# Reading an antibody interface on a heavy metal-associated domain

A lone lysine stands out at the site considered here, sharing a helical surface with three glutamates and several small or nonpolar residues. The target is a heavy metal-associated domain-containing protein from Ferrovibrio sp., and the binder is an antibody Fv.

Target sequence: MLRIFVQNMTCGGCEKKIREGLSGIAGVEGVTVDRSQKRVHVVGPATEEEVIEIIKALGFSAEVLPARGSD

Starting antibody: VH: EVQLLESGGGLVQPGGSLRLSCAASGFTFRYYDMSWVRQAPGKGLEWVSAISSKKGKTYYADSVKGRFTISRDNSKNTLYLQMNSLRAEDTAVYYCAKFDGKIPAFDFWGQGTLVTVSS VL: DIVMTQSPDSLAVSLGERATINCKSSQSLLYDILDVNLLAWYQQKPGQPPKLLIYWASNRASGVPDRFSGSGSGTDFTLTISSLQAEDVAVYYCQQGYSIPFTFGQGTKVEIK

Modelled complex:
């Protein structure tokens, strides 16, 4: 699972953009967006580089969070 | 490194058949939609067919529908194009192309294989 | 089908000068959900397959030099080569990714003057 912090994900339209953009990536099996925590979780073997590239191309920042349990 | 290698082109008479293959490597083949795109000599690019990674749905240009069949074997990382009832207008270089659905565009292409349909 | 029309069909540009290629689609390529235009540009050098340069009208693909840029929205798009190099001699194609069948412009041949 890939966990990403998106600092400028502040609106409902932002959540929809990120979800739709990432769902088009090959190997993505699931996308979870938490706007209140500004976090995006990507399930599946999609590459970190490709996910980051798309988030940035949509006009958002992207910072990969360390792998760990909850939070 | 993404690599796509087409084979199976050649000279065939009108009404004949050919089967093209494309060996893929350098990416997880089963996750990506794949396409054939052709280019007649000295002409532009024409999308021919696509096969989705999910559910294996197939799509065809009207010019080839009913004559061509796209398929894939994910265990062999191979894309196929069965071409039947070939016509002179099918003469082209046939490219295997990896389709990136998020952008949507063809981000990697093979070197192509020439199909010549001539009486 | 979405018709893609490029202009000019060919152009000759001096080394180091700007080359500008236009592409017009028969309908809008704007994907409202993502606020991106589903337009790609390709370079095809003699004897080689096409190579993706630009996606979403203005995003450079990995490894594409900064001198290539894309702009435009809706139905009108432009590829610009800011300082033409010898290795940029090629045919350039635009392609719409909005709907099947995916269609390409007729190509624009760029040569050194």
């Amino acid at each position: 699972m890939l966990r990403i912090f998106v600092q400028n994900m502040t609106c409902g339209g932002c959540e929809k953009k990120i979800r739709e953009g990432l769902s088009g990536i090959a190997g993505v099996e699931g996308v979870t967006v938490d706007r209140s925590q500004k976090r995006v979780h990507v399930v599946g073997p999609a590459t970190e580089e490709e996910v980051i590239e798309i988030i940035k191309a949509l006009g958002f920042s992207a910072e990969v969070l360390p792998a760990r349990g909850s939070d | 490194e993404v690599q796509l290698l087409e084979s199976g082109g050649g000279l065939v008479q009108p009404g004949g058949s050919l089967r093209l293959s494309c060996a893929a490597s350098g990416f997880t083949f089963r996750y990506y939609d794949m396409s054939w795109v052709r280019q007649a000599p000295g002409k532009g690019l024409e999308w021919v067919s696509a096969i989705s990674s999910k559910k294996g749905k197939t799509y065809y240009a009207d010019s080839v529908k009913g004559r061509f069949t796209i398929s894939r074997d994910n265990s062999k990382n191979t894309l196929y194009l069965q071409m039947n009832s070939l016509r002179a207008e099918d003469t082209a270089v046939y490219y295997c192309a990896k389709f990136d659905g998020k952008i949507p565009a063809f981000d990697f292409w093979g070197q192509g294989t020439l199909v010549t349909v001539s009486s | 089908d979405i018709v893609m029309t490029q202009s000019p069909d060919s152009l000759a540009v001096s080394l180091g000068e700007r080359a500008t290629i236009n592409c017009k689609s028969s309908q809008s390529l704007l994907y409202d959900i993502l606020d991106v235009n589903l337009l790609a540009w390709y370079q095809q050098k003699p004897g080689q397959p096409p190579k993706l340069l630009i996606y979403w009208a203005s995003n450079r693909a990995s490894g594409v030099p900064d001198r290539f840029s894309g702009s435009g929205s809706g139905t009108d798009f432009t590829l610009t080569i800011s300082s033409l190099q010898a290795e940029d001699v090629a045919v350039y194609y635009c392609q719409q990714g909005y709907s099947i069948p995916f269609t390409f412009g007729q190509g624009t041949k760029v040569e050194i003057k």

All structures and effects on binding are computed predictions, not measurements. Antibody residues are marked heavy or light and numbered sequentially along each chain. Each mutant is compared with the parent sequence, the best design up to that point. The starting antibody has no reliable predicted pose.

## Mutant 1

What do light Tyr31Asp and Val36Ser, both in CDR-L1, do?

They are expected to hurt binding. Both trade nonpolar surface for polar groups, but neither mutant nor parent docks convincingly, so contacts cannot explain the result.

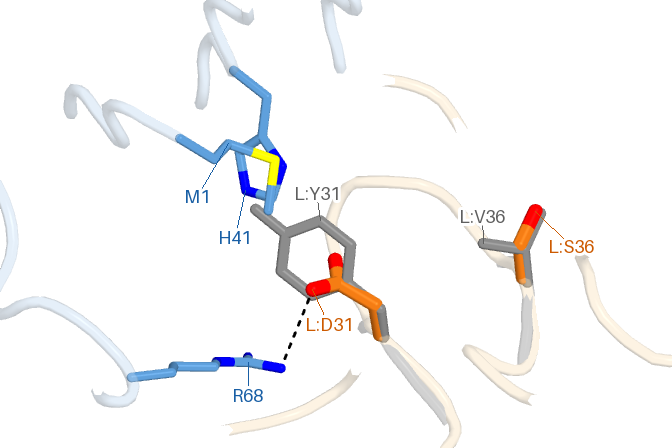
Light Tyr31Asp and Val36Ser near target Met1, His41 and Arg68, with the old binder laid onto the new pose (in close-ups, old side chains are gray, new ones orange and target residues blue). Each close-up shows one of several predicted models, with close polar atoms joined by dashes; the text goes by what most predictions agree on, which may be fewer bonds.

## Mutant 2

How do heavy Tyr31Met and Lys102Tyr fare with light Ile33Tyr and Tyr55Lys?

Computed binding goes down. The mutations span three loops and the light framework, yet the pose stays unsettled and offers no explanation.

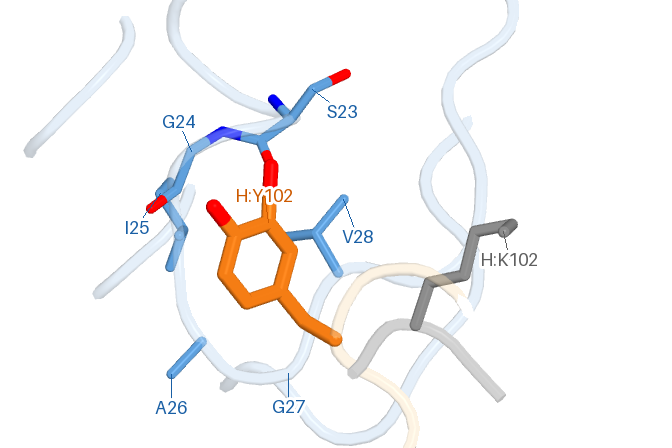
Heavy Lys102Tyr near target Ser23 through Val28, with the old binder laid onto the new pose.

## Mutant 3

What follows from heavy Asp100Arg in CDR-H3 and light Ile33Thr in CDR-L1?

The pair is expected to enhance affinity, and a defined pose appears. Heavy Arg100 forms a salt bridge with target Glu53, while light Thr33 rests against target Glu20. A positive charge plausibly suits these acidic helices better than aspartate, although the two effects cannot be separated. Both mutations enter the parent sequence.

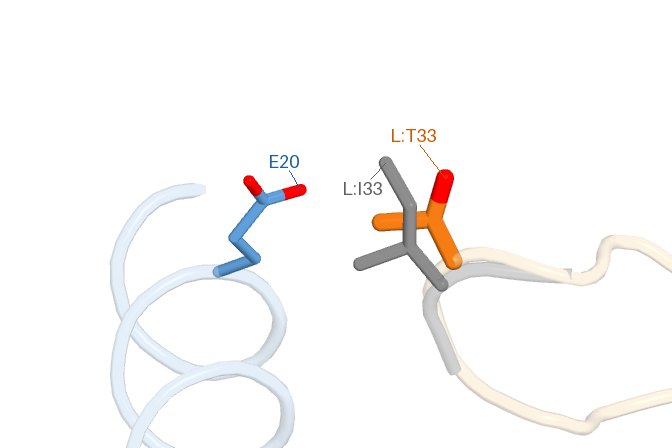
Light Ile33Thr beside target Glu20.

## Mutant 4

What about heavy Tyr32Phe in CDR-H1 with light Tyr55Trp in the framework?

Computed binding goes up sharply. Heavy residue 32 keeps its contact with target Ala26. Light residue 55 gives up a hydrogen bond to target Glu53 and instead packs against Glu53, Ile54 and Ala57. The broad indole probably covers this partly nonpolar patch better, though it is not tested alone. Both mutations carry forward.

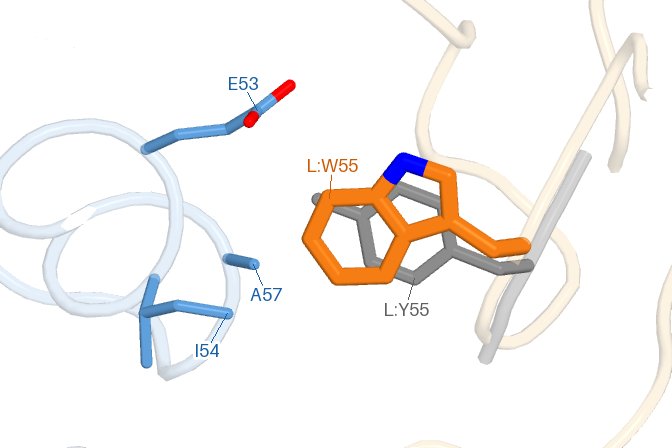
Light Tyr55Trp with target Glu53, Ile54 and Ala57.

## Mutant 5

How does binding respond to light Asp35Asn and Asn59Thr?

These are expected to hurt considerably. Before and after, the positions only graze target Lys17 and Ala57, respectively. Losing a negative charge near the lysine may matter, but such faint contacts do not explain so large a drop.

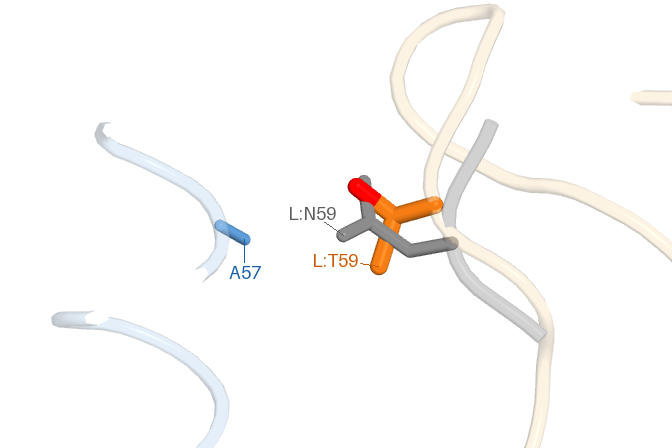
Light Asn59Thr beside target Ala57.

## Mutant 6

What happens with heavy Tyr31Phe and light Val36Ile?

Computed binding goes down. In CDR-H1, heavy Phe31 retains target Gly27 and Pro45 but loses Ala26. Light Ile36 brushes only target Leu58, where valine also reached Ala57. Thinner contact at either position may contribute.

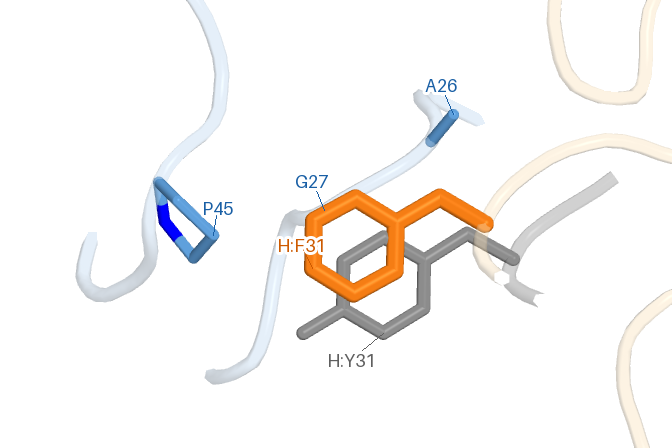
Heavy Tyr31Phe with target Ala26, Gly27 and Pro45.

## Mutant 7

What is the effect of heavy Arg100Tyr with light Leu34His?

They are expected to reduce affinity greatly, and the pose shifts. Heavy Tyr100 packs on target Gly21 and Ile54 and hydrogen-bonds to the Gly21 backbone, but the Glu53 salt bridge is gone. Light Leu34 lay against target Lys17, Glu20, Gly21 and Leu58; histidine instead packs on Lys16 and Glu20, with hydrogen bonds to both. These new bonds apparently cannot replace the charge pair and leucine packing.

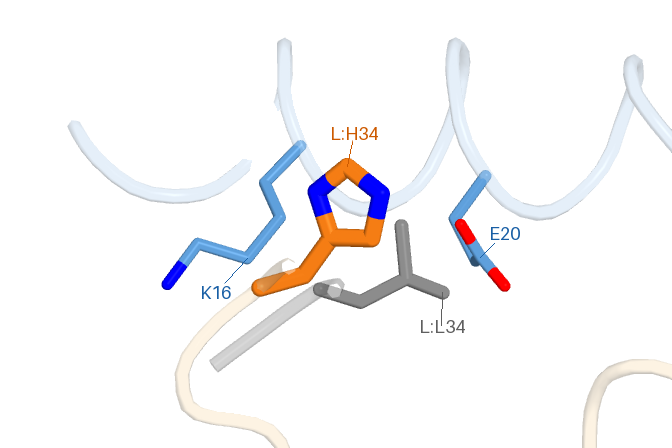
Light Leu34His with target Lys16 and Glu20, the old binder laid onto the new pose.

## Mutant 8

And heavy Arg100Ile with light Leu34Arg?

Computed binding falls steeply, leaving no dependable pose. Isoleucine cannot pair with target Glu53, and arginine brings a charge to where leucine met target Leu58. Either could be responsible.

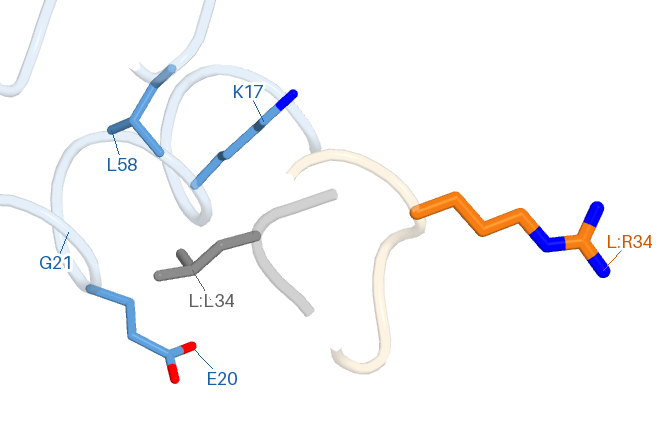
Light Leu34Arg with target Lys17, Glu20, Gly21 and Leu58, the mutant laid onto the parent's pose.

## Mutant 9

What do heavy Tyr31Val and light Asp35Leu do?

They are expected to hurt badly. The shorter heavy Val31 keeps target Ala26 and Gly27 but no longer reaches Pro45. Light Leu35 still skims target Lys17, without a complementary charge. Both losses are plausible causes.

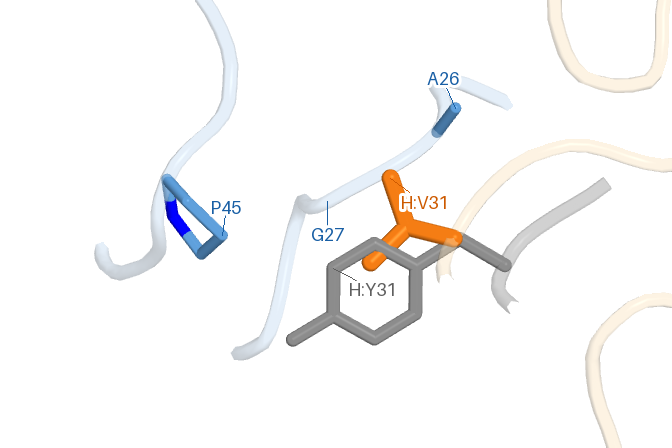
Heavy Tyr31Val with target Ala26, Gly27 and Pro45.

## Mutant 10

How do heavy Lys102Ala and Ile103Val combine with light Asp35Glu and Trp55Lys?

Computed binding drops sharply, and the pose becomes uncertain. In the parent sequence, heavy Lys102 packs on target Gly24 and shares a backbone hydrogen bond with it, while heavy Ile103 grazes target Ile54. Removing the light Trp55 ring may be especially costly, but four simultaneous mutations obscure the cause.

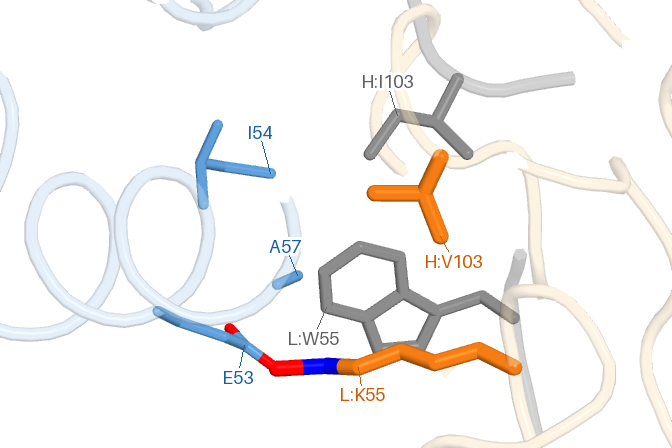
Light Trp55Lys and heavy Ile103Val with target Glu53, Ile54 and Ala57.

## Mutant 11

What comes of heavy Phe32Tyr, Arg100Asp and Lys102Leu plus light Trp55Tyr?

This set is expected to reduce affinity substantially, and no clear pose remains. Three mutations restore starting residues. Heavy Asp100 would face target Glu53 with a like charge, and light residue 55 loses its larger ring, so several causes are possible.

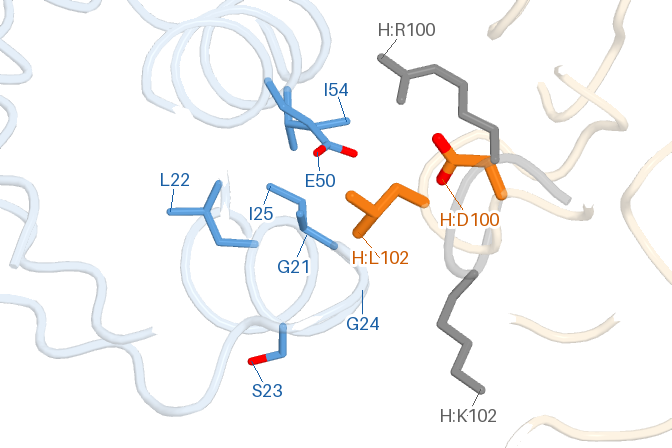
Heavy Lys102Leu and Arg100Asp with target Gly21 through Ile25, Glu50 and Ile54, the mutant laid onto the parent's pose.

## Mutant 12

What about heavy Tyr31Trp with light Asn59Lys?

Computed binding goes down. Heavy Trp31 touches the same target residues as tyrosine: Ala26, Gly27 and Pro45. In CDR-L2, light Lys59 turns a faint contact with target Ala57 into packing and a hydrogen bond to its backbone. The contacts do not account for the decline.

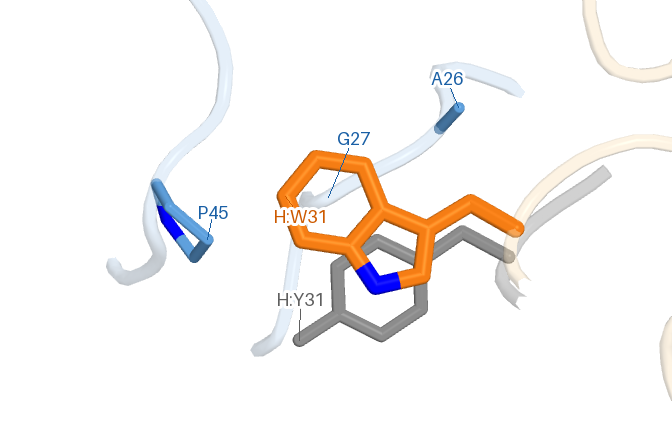
Heavy Tyr31Trp with target Ala26, Gly27 and Pro45.

## Mutant 13

How do heavy Lys102Glu and light Asp35Val fare?

They are expected to hurt severely, and the antibody no longer docks reliably. Glutamate reverses the charge beside target Gly24, on a surface already rich in acid, while valine removes the charge near target Lys17. Poorer charge matching is a reasonable inference.

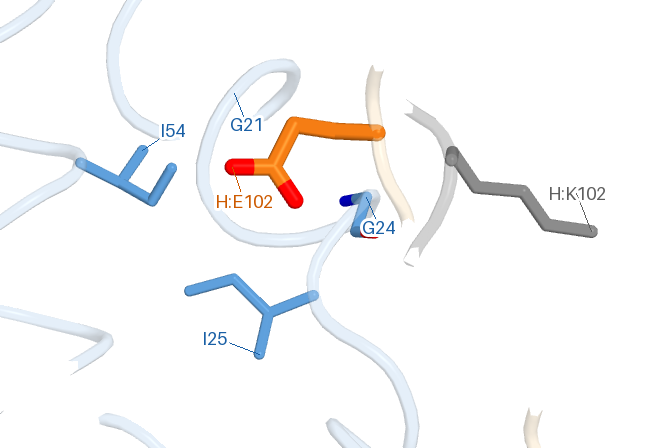
Heavy Lys102Glu with target Gly21, Gly24, Ile25 and Ile54, the mutant laid onto the parent's pose.

## Mutant 14

What follows from heavy Tyr31Leu, Phe32Tyr and Lys102Arg with light Leu30Val?

Computed binding goes up strongly. Heavy Arg102 loses the backbone hydrogen bond but spreads across target Gly21, Gly24, Ile25 and Ile54; the glycines probably leave room for its long, flat-ended side chain. Heavy Tyr32 keeps target Ala26 and adds packing and a hydrogen bond to Glu50, which heavy Arg100 now also packs against.

Heavy Leu31 holds target Gly27 and Pro45 but loses Ala26, and light residue 30 has no lasting contact in either form. No mutation earns sole credit, and all four join the parent sequence.

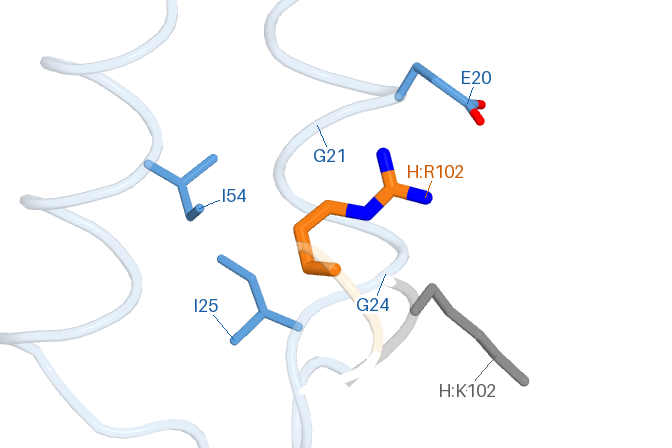
Heavy Lys102Arg with target Glu20, Gly21, Gly24, Ile25 and Ile54.

## Mutant 15

What do heavy Arg30Pro in CDR-H1 and Lys54Pro in CDR-H2 do?

They are expected to reduce affinity markedly. Light touches on target Pro45 and Val28, respectively, disappear. These seem too minor to explain the drop; proline may distort the loops, and two positive charges are also lost.

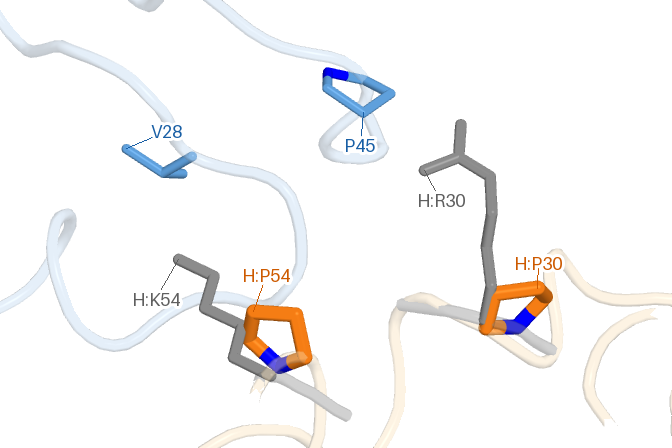
Heavy Arg30Pro and Lys54Pro with target Val28 and Pro45.

## Mutant 16

What is the effect of heavy Ile103Ser with light Tyr31Trp?

Computed binding goes down a long way. Light Trp31 packs on target Glu20 but lacks tyrosine's hydrogen bond to it, and heavy Ser103 loses a faint contact with target Ile54. Heavy Arg100 also loses its packing and salt bridge with target Glu50, and heavy Arg102 leaves target Ile25. Heavy Ile103 may therefore help position CDR-H3.

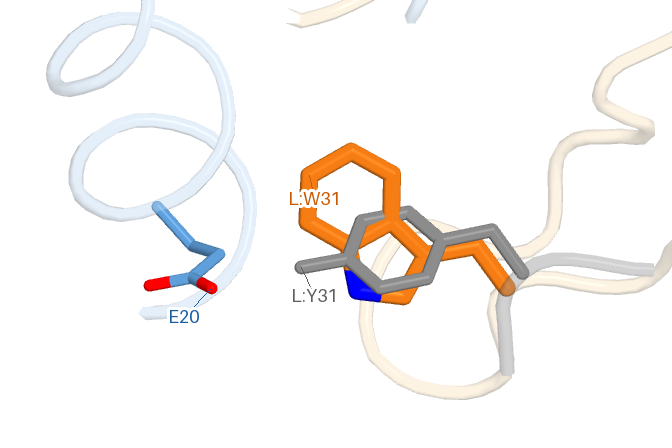
Light Tyr31Trp beside target Glu20.

## Mutant 17

How does binding respond to heavy Lys98Met and light Asn59His?

Computed binding is essentially unchanged. Heavy residue 98 loses a marginal contact with target Glu50, while light His59 keeps its packing on target Ala57 and adds a hydrogen bond to that backbone. The effects may be small or may cancel. The parent sequence stays.

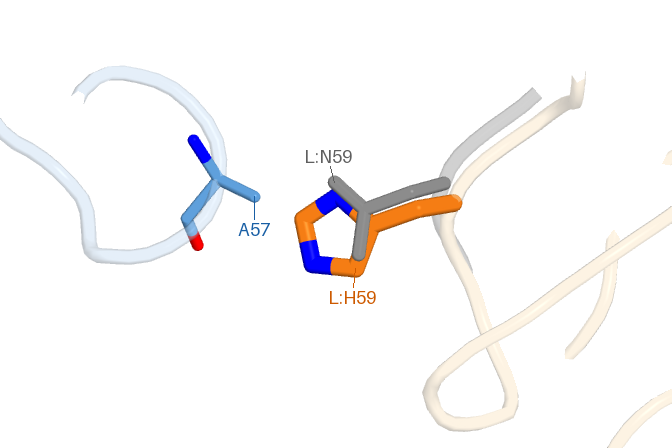
Light Asn59His beside target Ala57.

## Mutant 18

What happens with heavy Tyr32Trp and light Tyr31Trp?

They are expected to hurt greatly. Heavy Trp32 still packs on target Ala26 and Glu50, and light Trp31 lies against target Glu20, but both hydrogen bonds to the glutamates vanish. Heavy Arg102 also loses target Ile54. Tyrosine's hydroxyl seems more useful here than extra bulk.

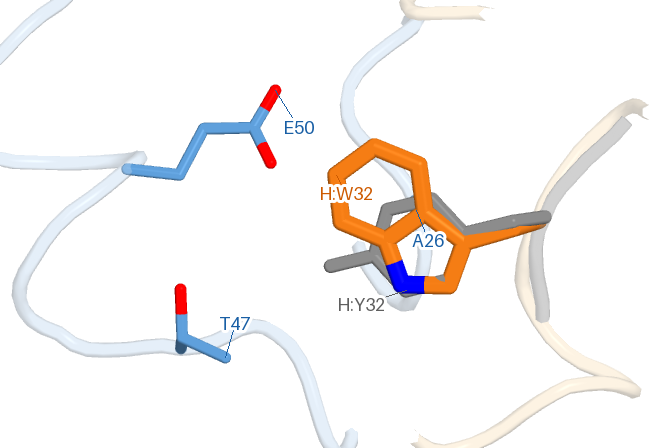
Heavy Tyr32Trp with target Ala26, Thr47 and Glu50.

## What this target wants

Mutant 14 is the best design, with a confidently modelled interface and far better predicted binding than the start. It carries heavy Tyr31Leu, Asp100Arg and Lys102Arg and light Leu30Val, Ile33Thr and Tyr55Trp, with heavy residue 32 back to tyrosine.

Final antibody: VH: EVQLLESGGGLVQPGGSLRLSCAASGFTFRLYDMSWVRQAPGKGLEWVSAISSKKGKTYYADSVKGRFTISRDNSKNTLYLQMNSLRAEDTAVYYCAKFRGRIPAFDFWGQGTLVTVSS VL: DIVMTQSPDSLAVSLGERATINCKSSQSLVYDTLDVNLLAWYQQKPGQPPKLLIWWASNRASGVPDRFSGSGSGTDFTLTISSLQAEDVAVYYCQQGYSIPFTFGQGTKVEIK

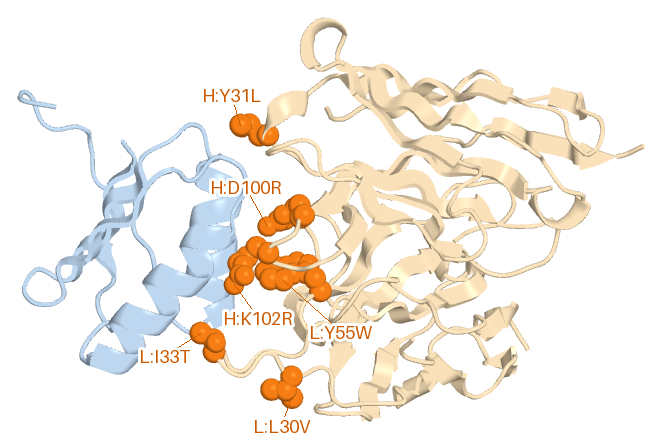
The final complex, with the target pale blue, the binder pale orange and side chains that differ from the start as orange spheres.

The predictions favor meeting the target's glutamates with charge and hydroxyl groups: heavy Arg100 for Glu50 and Glu53, heavy Tyr32 for Glu50, and light Tyr31 for Glu20, with light Thr33 alongside. They also favor close coverage of the helices: heavy Arg102 over target Gly21, Gly24 and Ile54, light Trp55 and Trp56 over Ile54 and Ala57, and light Leu34 reaching Leu58. Heavy Leu31 covers target Gly27 and Pro45.

Because mutations always come in groups, the cautions are inferences. The predictions disfavor acidic residues at heavy 100 or 102, tryptophan in place of the hydrogen-bonding tyrosines, prolines at heavy 30 and 54, and replacing light Leu34, light Asp35 or heavy Ile103. Extra hydrogen bonds to the target's Ala57 backbone bring no evident gain. Heavy Asp107 remains close to the like-charged target Glu50, a possible liability that no mutant tests.